Minibinder edits against a NIPSNAP family protein

The target is a NIPSNAP family protein from Pseudonocardiaceae.

Target sequence: MNAVQFRRYVIKPGAMADFLEWWRRIVPVREEHDFSLLFALQLPAVNEFVSAWRYSGPLSERERAYYADPRRRALAEESHRWAVRYAAAHGDPSPIAQTVEAGFTDGVEVRDAVAVHHFRTPVDGEDPGAVHSLA

Starting binder: VPFLIMDEQELAAILADDDDDDGSDERRELRRALMELMRLVQEFFARDDDDDEDDREKRLAELVAAAERVQSLREKLRDDDDDDDDQ

A model of the two together, with the target as the first chain:
């Protein structure tokens, strides 16, 4: 495994505790789809959450299988119900449950296929995806 | 599976500890390592993807190493603080 996906979540005000309880249940499901959690970290000063996942093989196929997993789908429904309650409590329009992302967030940034072949000098310069596939 | 997840109370306790003589050296080292990891994370997301790919891979390697250092120190302190939790 020599590729890393980095995820940064902008958490809705007051949602961090509920997000973390939900997110901890994501971990075992995602790990069954050949992701390995490297770290996850709150950034309280900016109300953000960051995770890094090691993976191998075709990312699109791994993510497709992960998001199709009934356990993941149940967690997505739970996050949507939470977001509906949050919006109602804040006088906001109800969110649309059209995404697979958590409803606890105002944004998610994902950086895929960052190759970590080793920590000295990667030899490739073409494509981050090509580096992890060569290993 | 080794990973680093800290709840809000644990994070605040580690970051608030600035009494060097009353804490263990490992606890002070954990605080510094955690602060460095948080700094590296914020810097990673502050930079554009237009940066050189080699620089981006180097920064990710630094993040991974920093996270592993935090995890190692955290596990070391749990061993010293071992309280059998039946969870």
């Amino acid at each position: 495994m020599n590729a890393v996906q980095f995820r940064r979540y902008v958490i809705k005000p007051g949602a961090m505790a509920d997000f973390l309880e939900w997110w901890r249940r994501i971990v075992p499901v995602r790990e069954e789809h050949d992701f390995s959690l490297l770290f996850a970290l709150q950034l309280p000063a900016v109300n953000e959450f960051v995770s890094a996942w090691r993976y191998s093989g075709p990312l699109s196929e791994r993510e497709r299988a992960y998001y199709a997993d009934p356990r993941r789908r149940a967690l997505a429904e739970e996050s949507h119900r939470w977001a509906v309650r949050y919006a109602a409590a804040h006088g906001d329009p109800s969110p649309i449950a059209q995404t697979v992302e958590a409803g606890f967030t105002d944004g998610v940034e994902v950086r895929d296929a960052v190759a970590v072949h080793h920590f000295r000098t990667p030899v490739d310069g073409e494509d981050p995806g090509a580096v992890h596939s060569l290993a | 599976v080794p990973f680093l997840i800290m709840d809000e109370q644990e994070l605040a306790a580690i970051l608030a500890d600035d009494d060097d003589d009353d804490g263990s050296d490992e606890r002070r080292e954990l605080r510094r390592a955690l602060m460095e990891l948080m700094r590296l994370v914020q810097e990673f997301f502050a930079r554009d993807d237009d940066d050189d790919e080699d620089d981006r891979e180097k920064r990710l390697a630094e993040l991974v190493a920093a996270a592993e250092r935090v995890q190692s120190l955290r596990e070391k302190l749990r061993d010293d603080d071992d309280d059998d939790d039946d969870q």

All structures and binding effects described here are computed predictions, not measurements.

1. The first mutant makes three edits to the starting binder, the initial baseline: L11→M, L37→Y and L60→K. L11 in helix 1 touches target Q42 and P44, L37 in helix 2 touches target L41, and L60 in helix 3 touches target V4. Set against the baseline, the mutant is a weaker predicted binder. It has no reliable modelled pose, so contacts cannot show which edit is responsible.

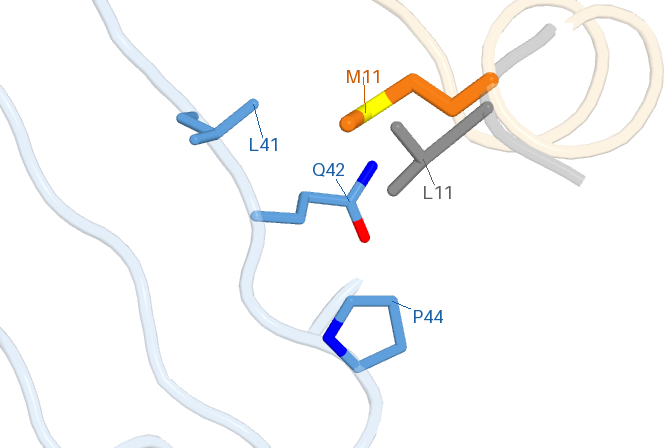
L11→M laid onto the baseline pose near target L41, Q42 and P44, with the old side chain gray, the new one orange and target residues blue. Here and below, any dashes link polar atoms that lie close in one sampled model; the discussion ignores those that don't recur across predictions.

2. L60→A shortens the helix 3 leucine that rests against target V4. The mutant is predicted to bind far more tightly and becomes the baseline. A60 meets target F6, binder V64 gains target L38, and binder I5 loses target R24. The smaller side chain probably lets helix 3 settle more comfortably against the target's strands.

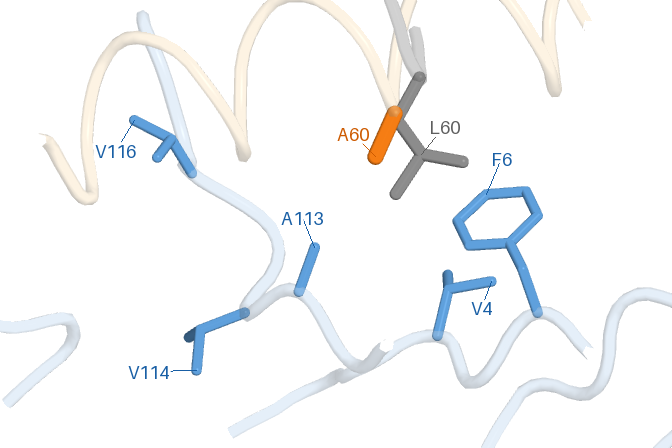
L60→A with target V4, F6, A113, V114 and V116.

3. M6→F alters a strand residue whose backbone hydrogen-bonds to target Q42, and V64→A trims a helix 3 residue lying against target V4, F6 and L38. The pair compromises predicted affinity and is dropped. Binder F6 keeps the backbone bond, while A64 has no lasting contact. The lost nonpolar packing at 64 is the likelier cause, though neither edit is tested alone.

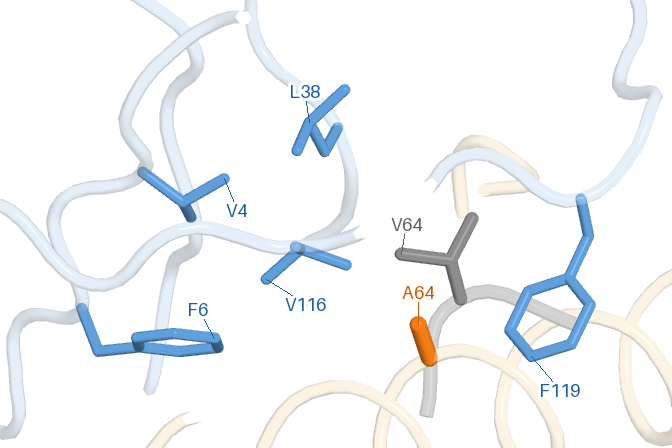
V64→A with target V4, F6, L38, V116 and F119.

4. E8→P, L37→A and F45→E come together. E8 in helix 1 grazes target Q42, and L37 touches target L41. F45 in helix 2 sits among target F6, R7, R8, V50, E109 and R111, its backbone bonded to R111. The mutant is a far weaker predicted binder than the baseline, and no dependable pose emerges. Putting a carboxylate in place of a well-surrounded ring could be costly, but the proline and the shortened residue 37 may also contribute.

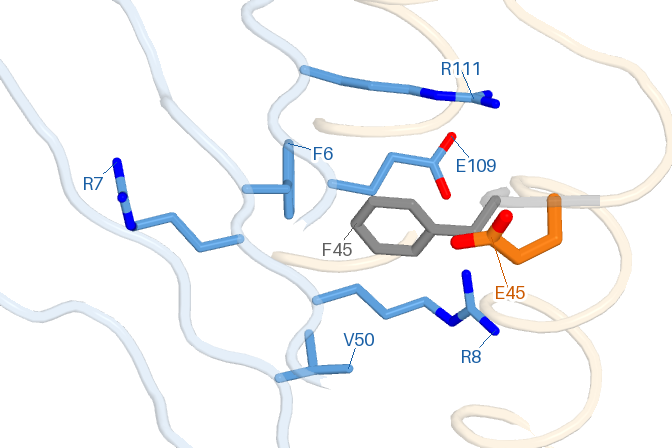
F45→E laid onto the baseline pose, with target F6, R7, R8, V50, E109 and R111.

5. A60→G removes the methyl group that touches target F6. The mutant is predicted to bind about as tightly as the baseline, which keeps alanine. G60 only brushes target F6, and binder E57 gains contact with target A115. This suggests that alanine's advantage over leucine comes mostly from shedding bulk, with little owed to the methyl itself.

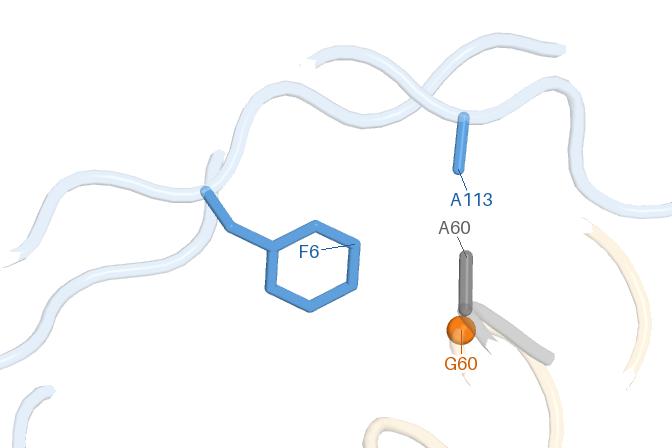
A60→G with target F6 and A113.

6. This mutant combines L4→F, E57→N and A61→T. L4 in the binder's strand touches target F39 and pairs with the backbone of target A40. In helix 3, E57 lies against target V114 and V116, while A61 has no consistent partner. The edits boost predicted affinity, and all three enter the baseline. F4 keeps the old contacts and adds a backbone bond to target L38. N57 and T61 touch target V114 and V116, respectively, and hydrogen-bond to their backbones. Binder E68 also bonds to target H117, while binder V64 loses target L38. Short polar side chains seem well suited to this stretch of target backbone, but the credit cannot be divided among the edits.

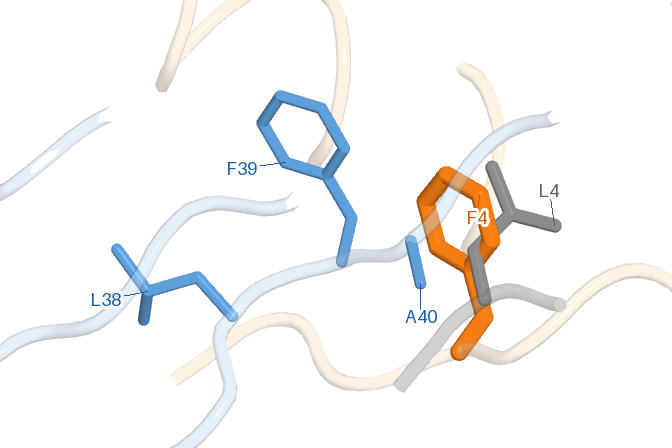
L4→F with target L38, F39 and A40.

7. F45→Y adds a hydroxyl to the ring held by target F6, R7, R8, E109 and R111, and A67→I enlarges a helix 3 residue facing target F39. Compared with the baseline, this is a far weaker binder in the prediction. The pose shifts, and Y45 bonds to the backbone of target S51, touching F6, R8 and V50 but leaving R7, E109 and R111. I67 still meets target F39. Binder L11 and L37 lose contacts, while M6 and E8 gain some. Either the hydroxyl's need for a partner or the bulk at 67 could displace the binder.

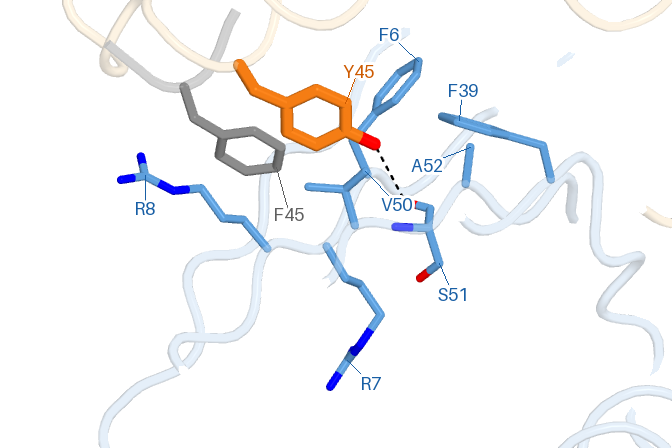
F45→Y with target F6, R7, R8, F39, V50, S51 and A52.

8. E8→T changes a residue that skims target Q42, and V41→G removes a helix 2 side chain lying on target F39 and V50. The mutant is expected to bind less tightly than the baseline and is set aside. T8 hydrogen-bonds to target Q42 and binder F45 gains target V50, but G41 holds no stable contact. Glycine gives up hydrophobic surface and tends to destabilize helices, which plausibly outweighs the new bond.

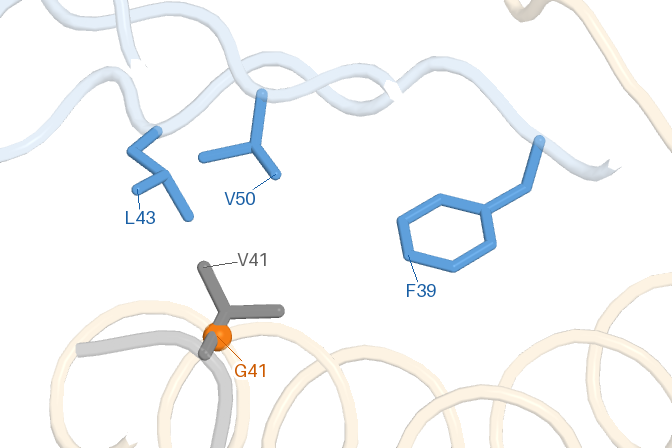
V41→G with target F39, L43 and V50.

9. A65→R puts a long, charged side chain at a helix 3 position with no regular target contact. The edit leaves predicted affinity about unchanged and is not kept. R65 just reaches target V116 and H117, and binder F45 gains target V50. Position 65 probably lies too near the rim for arginine to add much.

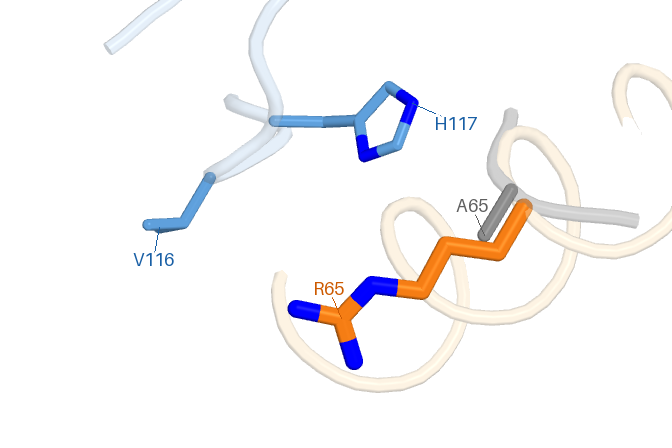
A65→R with target V116 and H117.

10. F3→L changes the loop residue just before the binder's strand, whose backbone pairs with that of target L38. The mutant is a roughly equivalent predicted binder, so the baseline keeps F3. L3 preserves the bond and also leans against target L38. The useful interaction here appears to be the backbone bond, which either residue supplies.

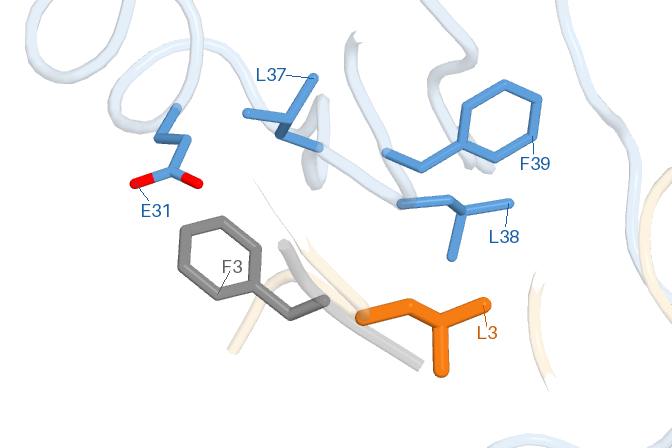
F3→L with target E31, L37, L38 and F39.

11. V41→D and F45→V change neighbouring turns of helix 2. V41 touches target F39 and V50, and F45 contacts target F6, R7, R8, E109 and R111. The mutant is predicted to bind far less tightly than the baseline. D41 retains only target V50 and V45 only target R8, and new backbone bonds from binder M6 and E8 do not compensate. A charge against nonpolar residues and the loss of the large ring are both likely penalties.

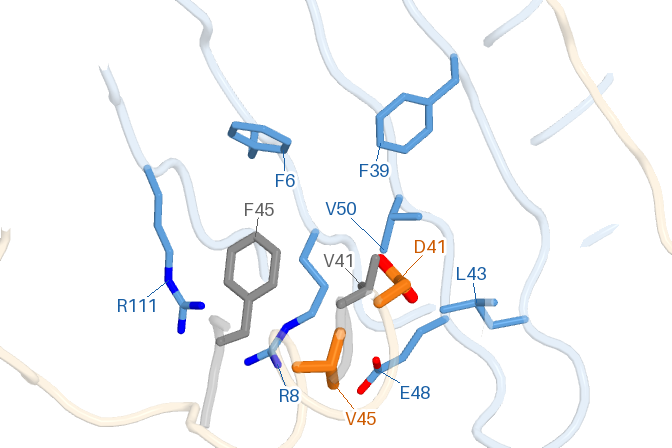
V41→D and F45→V with target F6, R8, F39, L43, E48, V50 and R111.

12. E8→L replaces the glutamate lightly touching target Q42, and F45→K replaces the ring that spans from target F6 and R8 to E109 and R111. Together they severely compromise predicted affinity and are dropped. In a shifted pose, K45 forms a salt bridge with target E48 but also lies against the positively charged target R8. L8 meets target P44 and bonds through its backbone to target Q42, while binder F4, I5 and L11 each lose an interaction. Charge repulsion and lost aromatic packing probably outweigh the salt bridge.

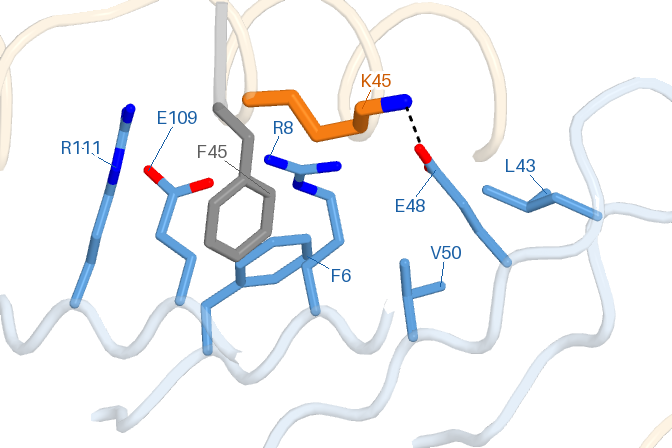
F45→K with target F6, R8, L43, E48, V50, E109 and R111.

13. L11→I alters the helix 1 residue against target Q42 and P44, and F45→W enlarges the ring among target F6, R7, R8, E109 and R111. This mutant is a stronger predicted binder and becomes the baseline. W45 keeps those neighbours and adds target V110, though its backbone bond to R111 is lost. I11 touches target L41 and Q42. Binder M6 now pairs with the backbone of target A40 and Q42, and the E8 backbone bonds to Q42. Binder F4 loses its bond to target L38, and binder L37 and M38 leave target L41 and L43. The broader indole may fill its site more completely, although I11 and the rearranged strand pairing may share the credit.

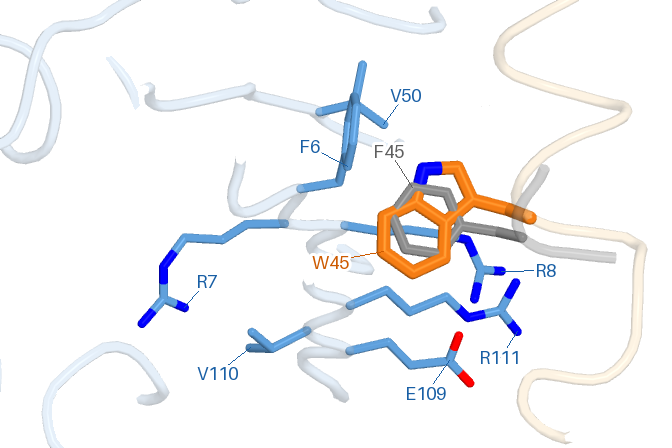
F45→W with target F6, R7, R8, V50, E109, V110 and R111.

14. D49→R reverses the charge of a loop residue salt-bridged to target R111, and L63→V shortens a helix 3 residue on target F6. Predicted binding is about as tight as the baseline's, and neither edit is kept. R49 scarcely contacts target R111, while V63 touches both target F6 and F39. Binder V41 trades target L43 for F39. Either the salt bridge contributes little, as is common for exposed ones, or the new packing offsets its loss.

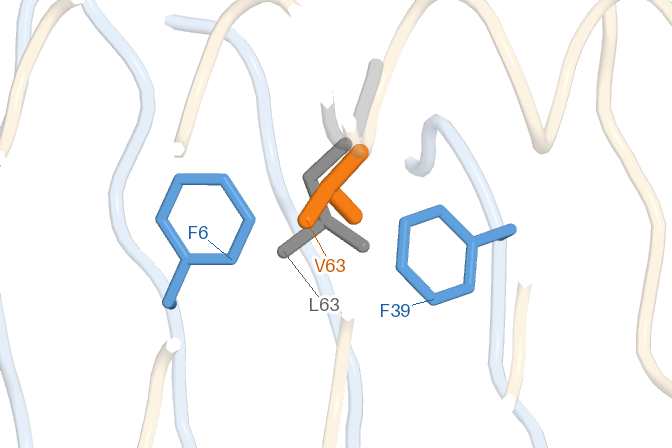
L63→V with target F6 and F39.

15. V64→L lengthens a helix 3 residue that now touches target A115. The edit spares predicted affinity without improving it, so valine stays. L64 reaches target V4, F6, L38, F39 and H117. Binder M6, I11 and L37 also gain contacts, while binder R56 loses target A113. The contacts do not explain why this wider packing brings no benefit.

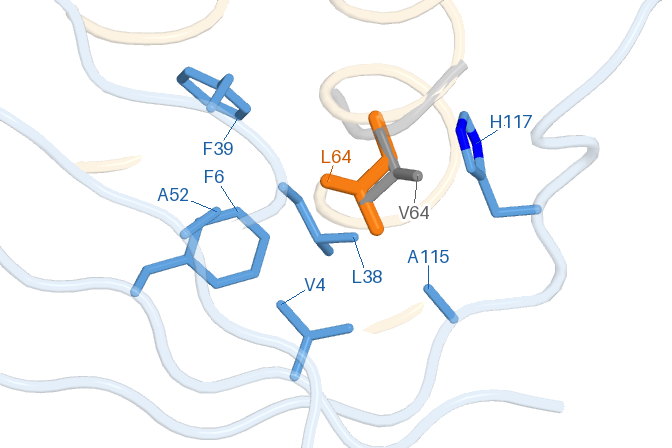
V64→L with target V4, F6, L38, F39, A52, A115 and H117.

16. E8→L and I11→M both fall in helix 1. E8 touches target P44 and bonds through its backbone to target Q42, and I11 rests on target L41 and Q42. Relative to the baseline, the mutant is a weaker predicted binder. L8 makes only glancing contact, and M11 keeps just target Q42. Binder M6 loses its backbone bond to that residue, and binder I5 and V41 also lose contacts, although L37 regains target L41. The edits may loosen the junction of the binder's strand and first helix.

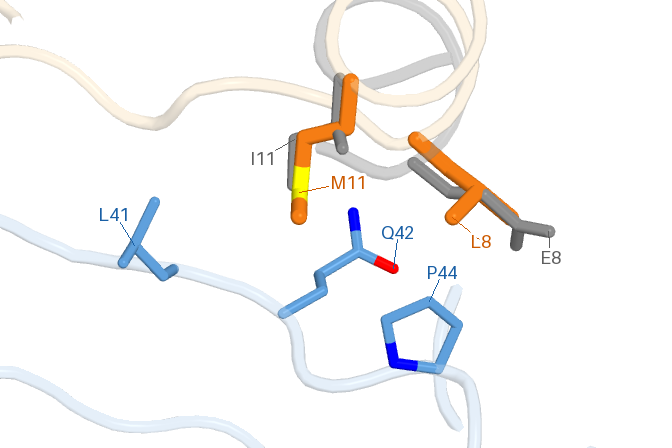
E8→L and I11→M with target L41, Q42 and P44.

17. F4→I, L34→W and W45→Q are combined. F4 touches target F39 and pairs with target A40, L34 in helix 2 grazes target L41, and W45 contacts target F6 to R8 and E109 to R111. The mutant is predicted to bind far less tightly than the baseline. The binder shifts, and Q45 keeps only target R8 while hydrogen-bonding to target E48. I4 retains the old contacts, and both it and W34 meet target L41, but binder M6 loses its strand pairing. Removing the indole is probably the main cost, though it is not isolated here.

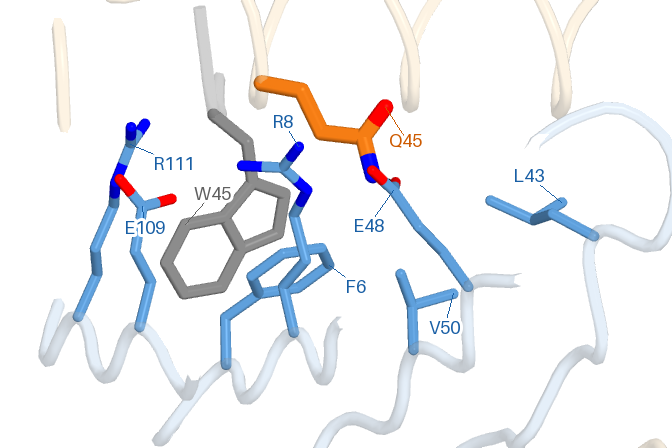
W45→Q with target F6, R8, L43, E48, V50, E109 and R111.

The best design is mutant 13, which carries L4→F, L11→I, F45→W, E57→N, L60→A and A61→T. It is predicted to bind far better than the start, with a confidently modelled interface.

Final binder: VPFFIMDEQEIAAILADDDDDDGSDERRELRRALMELMRLVQEFWARDDDDDEDDRNKRATELVAAAERVQSLREKLRDDDDDDDDQ

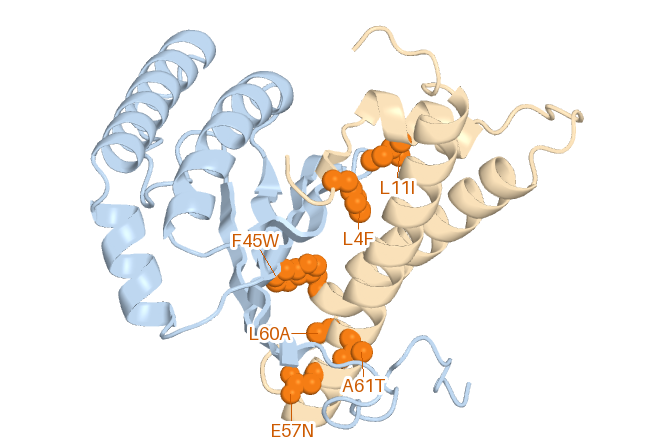
The final complex, with the target pale blue, the binder pale orange and side chains that differ from the start as orange spheres.

The predictions favor a large aromatic side chain at binder position 45, reaching across target F6 to R8 and E109 to R111. Tryptophan appears in the best design, and phenylalanine also serves. Every mutant with glutamate, lysine, glutamine, valine or tyrosine there fares far worse, although each carries other edits. Nearby, the favored designs keep a nonpolar valine at 41 against target V50, and F44 against target F6 and R111.

Along helix 3, the predictions favor a small residue at 60, where alanine in place of leucine is the only gain traced to a single edit. Valine or leucine suits 63 and 64, and short polar residues at 57 and 61 can bond to the backbone of target V114 and V116. At the binder's N-terminal end, they favor backbone pairing of residues 4 and 6 with target A40 and Q42, with phenylalanine at 4, glutamate at 8 and isoleucine at 11. On the evidence of combined edits, they argue against glycine or aspartate at 41, alanine at 64 and methionine at 11, and against trading nonpolar packing for an isolated hydrogen bond or salt bridge.